# Mutating a minibinder against L-threonylcarbamoyladenylate synthase

The target is L-threonylcarbamoyladenylate synthase from Desulfobulbales.

Target sequence: MTWCWMSKKKLRKSMGKSLSSDRVGTSLTLAAEHLRRGGIVAFPTETYYGLAVDPDCALAVTKVFAAKQRQEHKPLLLLIENKAQLTTIVQDVPQLYEPLMKRYWPGPLTLIFRAQRHINPQITGQTGTVGIRISPHPVAEQLVQRMGKPITATSANISGLSPARSPQEVIAMLGDRVDYIVDGGITGGGLCSTVVGIRNNRLFLFRRGQLILSEELAETGDEK

Starting binder: MSEEERRRELLRKFDEFMAELEKALYRFIREVGGDLEAFLRYAEEEIRKLAKFMPQQFNVEKFIRDFKEMVRLGRRFGLSLEEIVKRLME

Predicted structure:
């Protein structure tokens, strides 16, 4: 596990570079710089604002859980740029997922994979698995691309509350716990991504979302 | 005062703040002692005292939150308080 430390040098650089009025903006370059420094970045999606951190920065991941008041066993999602990035984060790609990835990625489908051992247990919720998707939203796509590696994704909310739909709602709910907000205006709301995994060699629905997969699914989450 | 001068003053005050904080944290580790929660309470009190000399731009509440999270994470990974402070001061 790679450590990302809070240090005098990093804090000094951030303070010396920061323009105090610039926590909200449209610069994806600044957003990526915040991510590389271990910051939390809020960003728009087609439905709600999400929170991103560098998944290799353990402190940033811990700070997201604290900001959301999120239970430790609840995993985070990873956003990837393309299927090739799976080889760096998952142990294997189930054949059952191939038609789904071909048809629905990019899109509102999250697939659950067995994580490689280097993946932070906080991200997996100590389950050894990780939810992954390729987001169709231009901001999310460009953030992943500029980082050159996967980023975390989770809704911009305190646990139990509705996710934020605007920069103002991000600020009202999360305050200065978020280091930069990519301003995409007001998002559309609605259902989140559909989450699918595998149980007993069959596709299994873990969360109902935007994507309806009734004919593809053999079992539902009711068997947990 | 220009924005550049204000930035330079903020950085100078920050350097002083961190130097005094380093002294306080090592004093606890080497002379006072105690468990993790005692260290965190002591550190918070010292941070608040030192923050009174910082300009308004310094977000002391965010600093304390991030500091506590870092310390707890470092301890969970088996680092001593001394090792954690050393990395903080890098």
């Amino acid at each position: 596990m790679t450590w990302c430390w809070m240090s005098k040098k990093k804090l000094r650089k951030s303070m010396g570079k920061s323009l105090s009025s610039d926590r909200v903006g449209t610069s994806l370059t600044l957003a990526a710089e915040h991510l590389r420094r271990g910051g939390i970045v809020a960003f728009p999606t087609e439905t709600y604002y999400g929170l991103a951190v560098d998944p290799d920065c353990a402190l940033a991941v811990t700070k997201v859980f604290a900001a959301k008041q999120r239970q430790e066993h609840k995993p985070l999602l990873l956003l990837i740029e393309n299927k090739a990035q799976l080889t760096t984060i998952v142990q294997d790609v189930p054949q059952l997922y191939e038609p789904l990835m071909k048809r629905y990625w990019p899109g509102p489908l999250t697939l659950i994979f067995r994580a490689q051992r280097h993946i932070n247990p906080q991200i997996t919720g100590q389950t050894g698995t990780v939810g992954i998707r390729i987001s169709p939203h231009p901001v999310a796509e460009q953030l992943v691309q500029r980082m050159g590696k996967p980023i975390t994704a989770t809704s911009a909310n305190i646990s139990g509350l509705s996710p934020a739909r605007s920069p103002q709602e991000v600020i009202a709910m999360l305050g200065d716990r978020v280091d930069y907000i990519v301003d995409g205006g007001i998002t559309g709301g609605g259902l989140c991504s559909t989450v699918v995994g595998i149980r007993n060699n069959r596709l299994f629905l873990f969360r109902r979302g935007q994507l309806i997969l009734s004919e593809e699914l053999a079992e539902t989450g009711d068997e947990k | 005062m220009s924005e550049e001068e204000r930035r330079r003053e903020l950085l100078r005050k920050f350097d002083e703040f961190m130097a005094e904080l380093e002294k306080a944290l090592y004093r606890f580790i080497r002379e006072v002692g105690g468990d993790l929660e005692a260290f965190l309470r002591y550190a918070e009190e010292e941070i608040r005292k030192l923050a009174k000399f910082m300009p308004q731009q310094f977000n002391v509440e965010k600093f304390i939150r991030d500091f506590k999270e870092m310390v707890r994470l470092g301890r969970r990974f088996g680092l001593s308080l001394e090792e954690i402070v050393k990395r903080l001061m890098e």

All structures and mutation effects here are inferred from computer predictions, not measured.

## E69I/M70W/L88Q

The starting binder is the first reference. Its E69 grazes target L59, T62 and A66, and M70 packs against target W5, M6 and L59. Binder L88 touches target M6 and shares a backbone hydrogen bond with target K8. Is E69I/M70W/L88Q enhancing, neutral or detrimental for affinity?

Prediction: Strongly detrimental. The variant has no reliable pose. Tryptophan may crowd its site, or glutamine may weaken nonpolar packing, but the mutations cannot be judged separately here.

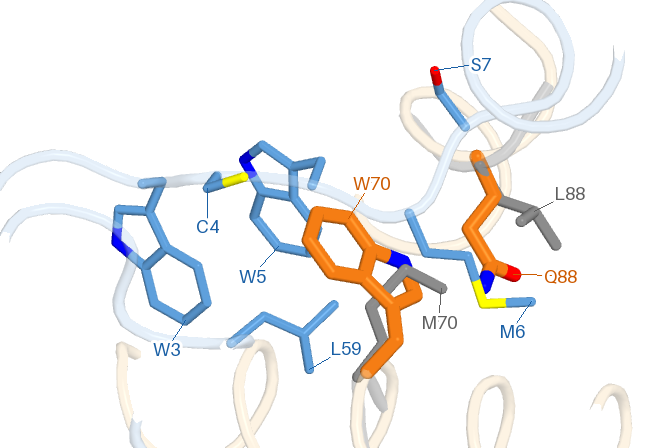
M70W and L88Q overlaid on the reference pose near target W5, M6 and L59, with old side chains gray, new ones orange and target residues blue. Each close-up shows one of several predicted models, with close polar atoms joined by dashes; the description keeps to bonds found in a majority of the models.

## L11P/M18Q/L79G

Binder L11 rests against target R12 and G16, M18 against target K8, and L79, in a loop, against target W5. Is binding lower or higher after L11P/M18Q/L79G?

Prediction: Much lower. The binder cannot be placed with confidence. Proline may disrupt helix 1, while the other mutations remove nonpolar surface.

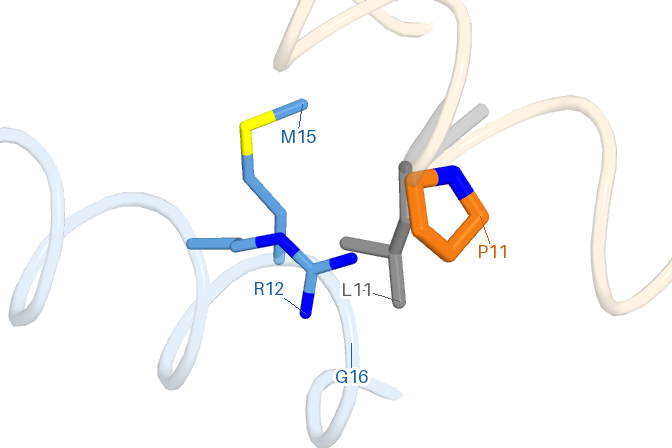
L11P overlaid on the reference pose, beside target R12, M15 and G16.

## D66V

In binder helix 3, D66 touches target M6 and forms a salt bridge with target K63. Could D66V cost the binder some of its grip?

Prediction: Yes, the grip loosens sharply. No dependable complex emerges. Valine removes the charge and puts a side chain branched close to the backbone into a helix, and either change could matter.

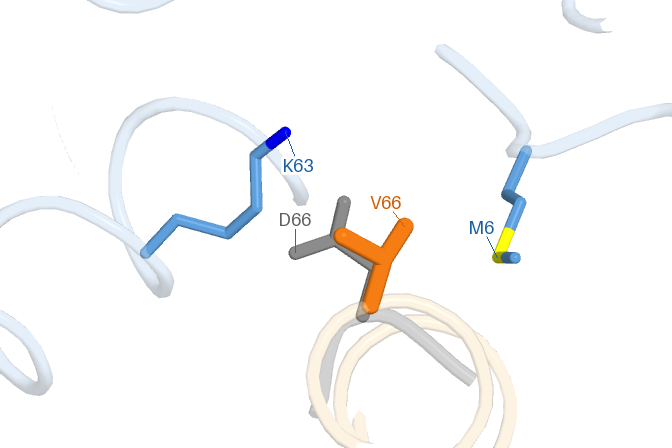
D66V on the reference pose, with target M6 and K63.

## R65K

Binder R65, also in helix 3, forms a salt bridge with target D176 and lies against target R177 despite their like charges. How is binding affected by R65K?

Prediction: Negatively. The new contacts are uncertain. Lysine keeps the charge, so arginine's flat tip and wider hydrogen bonding may be what suits this site.

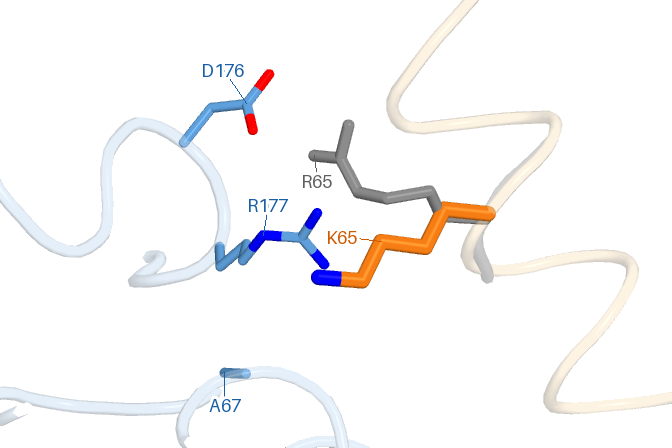
R65K on the reference pose, near target D176 and R177.

## R87T

R87 in binder helix 4 lies against target W5. Is the effect of R87T on affinity enhancing, neutral or detrimental?

Prediction: Detrimental. The pose becomes unreliable. A long side chain can lie along a tryptophan ring, and threonine is probably too short to do so.

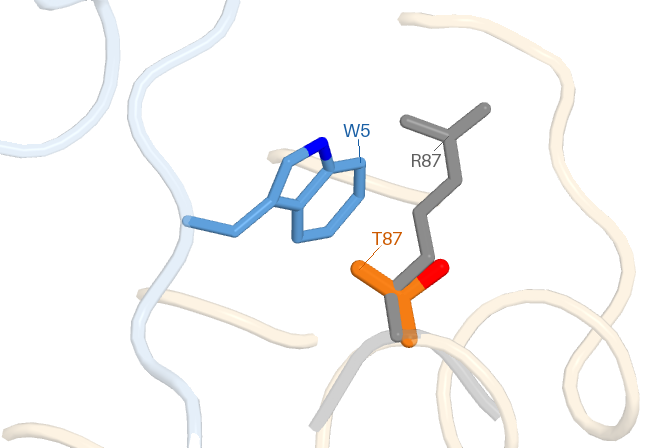
R87T on the reference pose, next to target W5.

## M70F/L73Y/F77R

Along binder helix 3, M70 contacts target W5, M6 and L59; L73 contacts target W3, A58 and L59; and F77 contacts target M1 and W3. Is binding lower or higher after M70F/L73Y/F77R?

Prediction: Lower. There is no trustworthy arrangement to inspect. The rings at 70 and 73 may fit this nonpolar patch poorly, though no mutation is isolated.

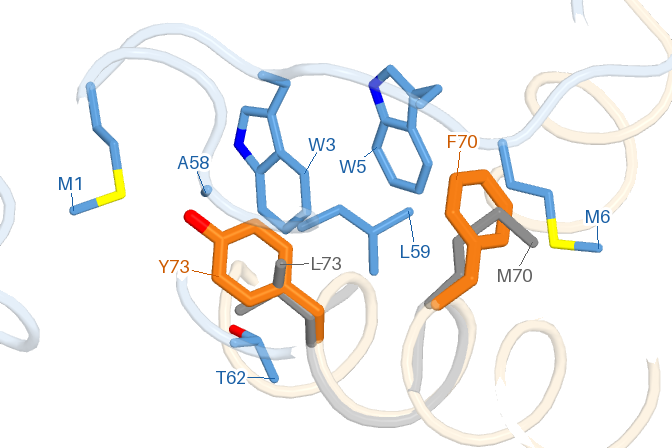
M70F and L73Y on the reference pose, among target W3, W5, M6 and L59.

## L11E

Binder L11, in helix 1, sits against target R12 and G16. Could L11E cost the binder some of its hold?

Prediction: Yes, the hold loosens greatly. Where the variant sits is unclear. Glutamate could pair with the arginine, but that apparently does not replace leucine's nonpolar cover of the target helix.

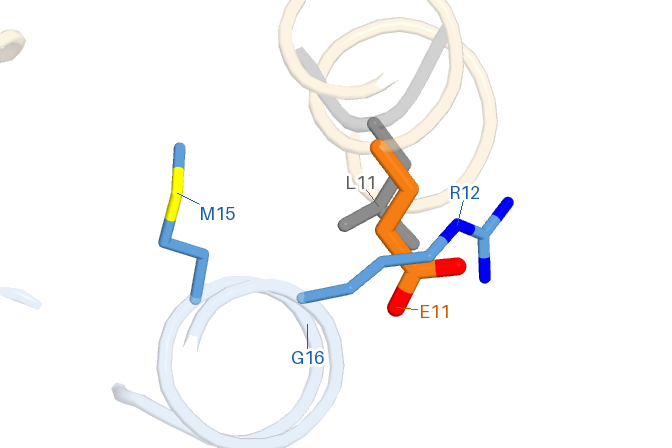
L11E on the reference pose, facing target R12, M15 and G16.

## Y42K/F67Y/L88F

Y42 in binder helix 2 has no steady target contact. Binder F67 and L88 both touch target M6, and L88 bonds to target K8 through the backbone. How is binding affected by Y42K/F67Y/L88F?

Prediction: Positively, and this variant becomes the reference. K42 likewise lacks a steady partner, and Y67 still touches target M6. F88 keeps leucine's contacts and also reaches target L11. That added packing is a plausible cause, but the credit belongs to the three mutations together.

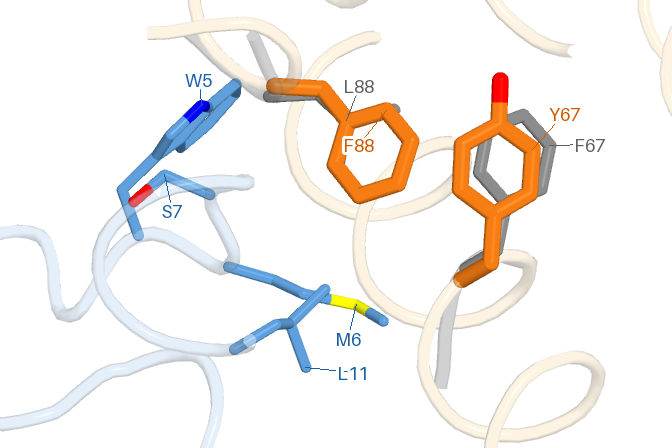
L88F and F67Y with target W5, M6, S7 and L11.

## M89L

M89, at the end of binder helix 4, only brushes target K8. Is M89L enhancing, neutral or detrimental for affinity?

Prediction: Enhancing, so M89L joins the reference. Leucine also just brushes target K8. Elsewhere, binder L11 gains contact with target M15, while binder L10 loses target L19. These shifts do not clearly explain the gain.

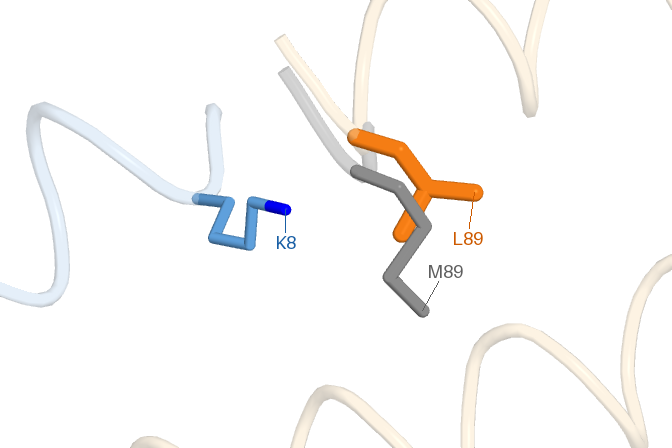
M89L beside target K8.

## L11Q/F14E/M18W

On binder helix 1, L11 touches target R12, M15 and G16; F14 touches target L11, R12 and M15; and M18 touches target K8. Is binding lower or higher after L11Q/F14E/M18W?

Prediction: Far lower. No convincing pose remains. Polar residues at 11 and 14 probably spoil the nonpolar face that meets the target helix, and tryptophan's bulk may contribute.

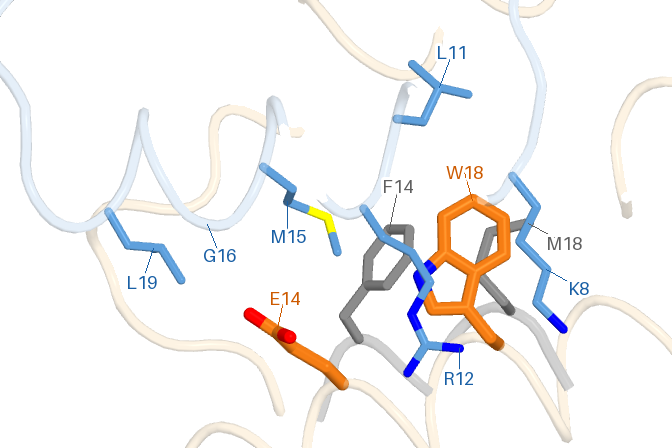
F14E and M18W with target K8, L11, R12 and M15.

## R87K

In the present reference, binder R87 only skims target S7. Could R87K cost the binder some of its grip?

Prediction: No, the grip stays about as before, and the reference keeps R87. K87 packs against target W5, as does binder I84, and binder L10 regains target L19. Unlike threonine in the earlier background, lysine preserves a long, positive side chain, which may be why it is tolerated.

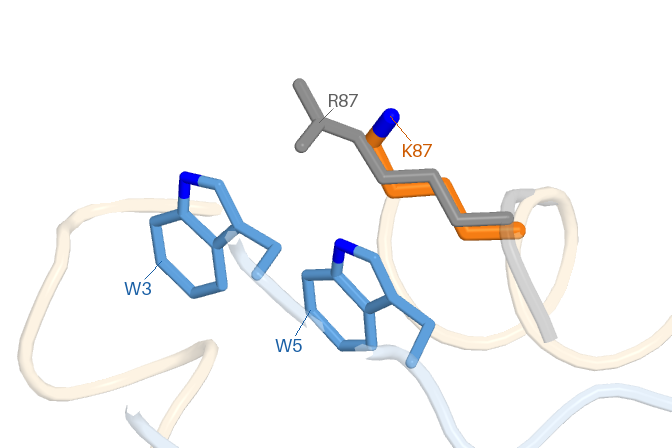
R87K near target W3 and W5.

## R7M/E22I/R87E

In binder helix 1, R7 rests on target G16 and E22 grazes target K8. Binder R87 lightly touches target S7. How is binding affected by R7M/E22I/R87E?

Prediction: Very negatively. The new contacts cannot be read reliably. Losing arginine at 7 or reversing the charge at 87 may matter, but the sparse original contacts do not explain so large an effect.

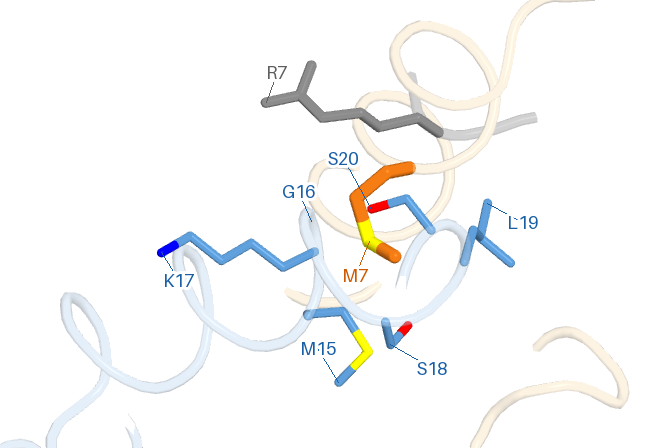
R7M on the reference pose, near target G16 and L19.

## E69I

E69 in binder helix 3 makes only glancing contact with target L59, T62 and A66. On its own, is E69I enhancing, neutral or detrimental for affinity?

Prediction: Strongly enhancing, and E69I is carried into the reference. I69 packs against target L59, T62 and K63, and binder I84 gains contact with target W5. Isoleucine probably suits the nonpolar parts of this target helix better than a charged group does.

Binder D66 loses its salt bridge to target K63, so that pair seems dispensable here. E69I was also part of E69I/M70W/L88Q, which shows that a poorly performing combination can contain a useful mutation.

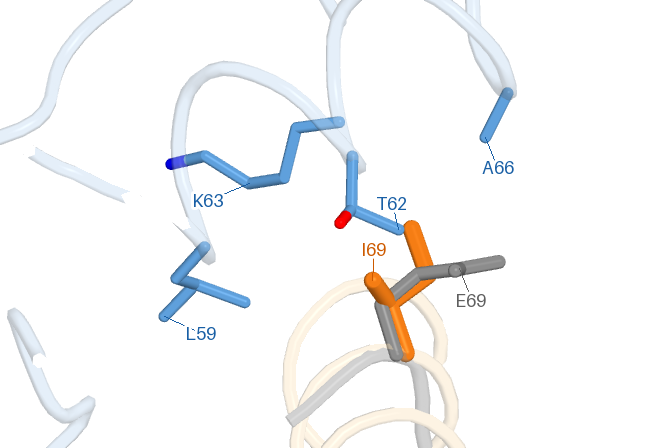
E69I with target L59, T62, K63 and A66.

## L11E alongside I69

In the updated reference, binder L11 lies against target R12 and G16. Is binding lower or higher after L11E in this setting?

Prediction: Lower. This time a pose holds, with E11 touching target R12 and forming a salt bridge to it, but no longer covering target G16. Both tests suggest that leucine's packing is worth more than the charge pair.

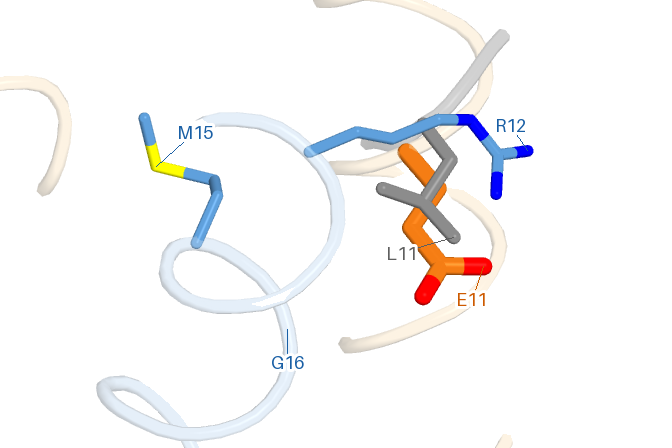
L11E with target R12, M15 and G16.

## D15E/Y67F/I84F

Binder D15 packs against target R12 and forms a salt bridge with it. Binder Y67 touches target M6, and I84 touches target W5. Could D15E/Y67F/I84F weaken the binder's grip?

Prediction: Yes, severely. The complex is no longer well defined. A longer acid may misalign the salt bridge, or a ring at 84 may crowd the tryptophan; the loss of the hydroxyl at 67 could also play a part.

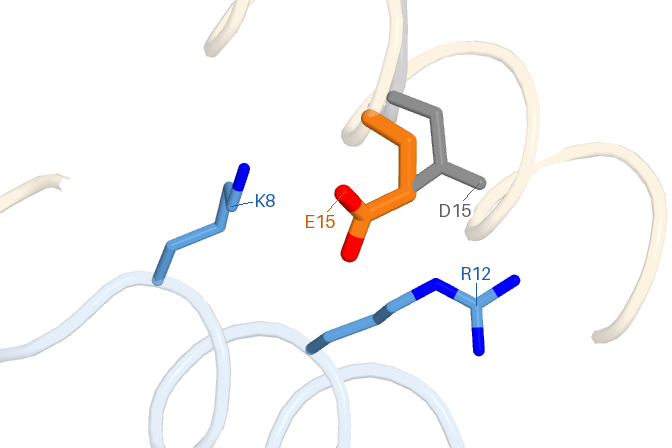
D15E on the reference pose, with target K8 and R12.

## F77K

F77, at the end of binder helix 3, leans on target W3. How is binding affected by F77K?

Prediction: It isn't, really, and the reference keeps F77. K77 touches target M1 instead. This position probably lies at the rim of the interface, where an aromatic ring is optional.

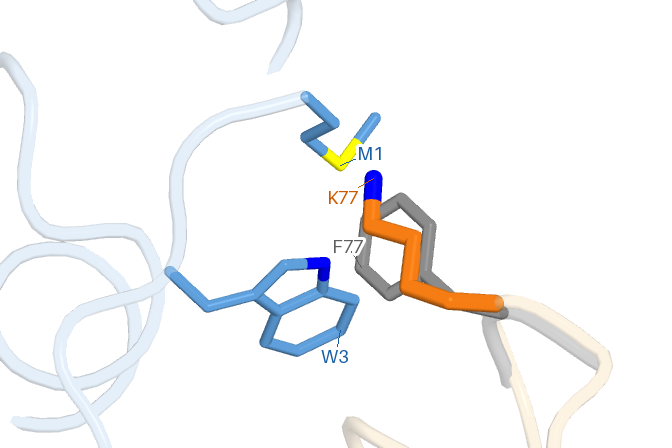
F77K beside target M1 and W3.

## D15Y

D15 in binder helix 1 meets target R12 through both packing and a salt bridge. Is D15Y enhancing, neutral or detrimental for affinity?

Prediction: Highly detrimental. No credible pose is found. Tyrosine removes the negative charge and adds bulk, suggesting that a small acid suits this spot.

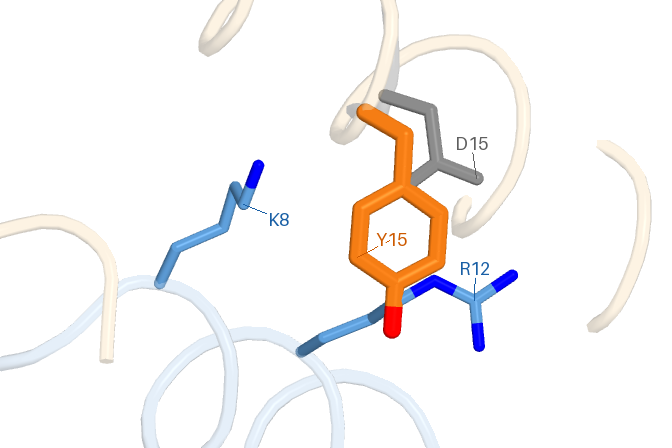
D15Y on the reference pose, near target K8 and R12.

## R7W/L10I/R87Y

Binder R7 contacts target G16 and L19, L10 contacts target M15 and L19, and R87 contacts target W5. Is binding lower or higher after R7W/L10I/R87Y?

Prediction: Much lower. The binder's placement is uncertain. Rigid rings may not fit where flexible arginines did, and isoleucine may disturb helix 1, but their shares are unknown.

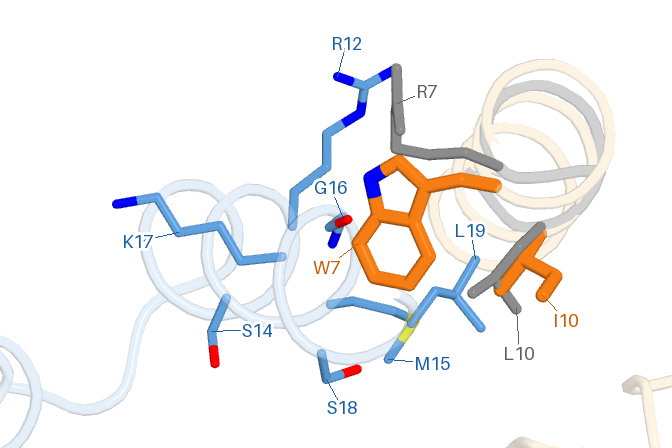
R7W and L10I on the reference pose, near target M15, G16 and L19.

## Y42K/F67Y/E69I/L88F/M89L

The best design overall carries these five mutations and is predicted to bind far better than the starting binder.

Final sequence: MSEEERRRELLRKFDEFMAELEKALYRFIREVGGDLEAFLRKAEEEIRKLAKFMPQQFNVEKFIRDYKIMVRLGRRFGLSLEEIVKRFLE

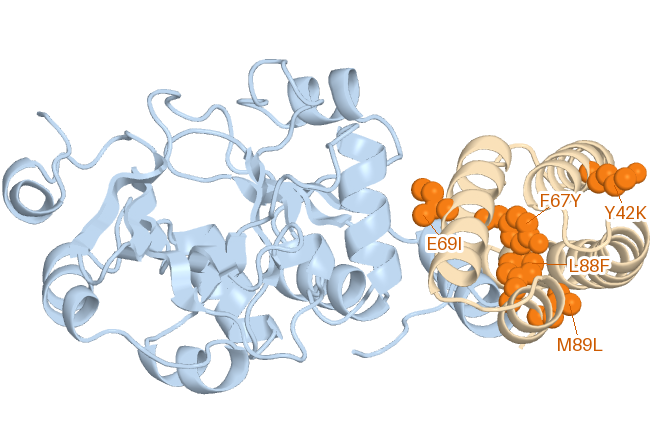
The final complex, with the target pale blue, the binder pale orange and side chains that differ from the start as orange spheres.

## What does this target want from a binder?

The predictions favor nonpolar cover of two neighboring regions. Binder L10, L11, F14 and M18 line the target helix running from K8 to L19. Binder F63, Y67, I69, M70, L73 and F88 cover the surface around target W3, W5, M6 and L59. Isoleucine at 69 gives the clearest single gain. Phenylalanine at 88 is supported only together with K42 and Y67, and leucine at 89 helps for no obvious structural reason.

Around that core, the predictions favor aspartate at binder position 15 opposite target R12, arginine at 65 opposite target D176, and aspartate over valine at 66. Position 87 suits a long, positive side chain, while 77 accepts phenylalanine or lysine.

They disfavor trading binder L11 for glutamate, even when a salt bridge forms, replacing D15 with tyrosine, and shortening R87 to threonine. Polar residues on the rest of helix 1's nonpolar face and larger rings at 70 and 73 also look risky, though that evidence comes only from combined mutations.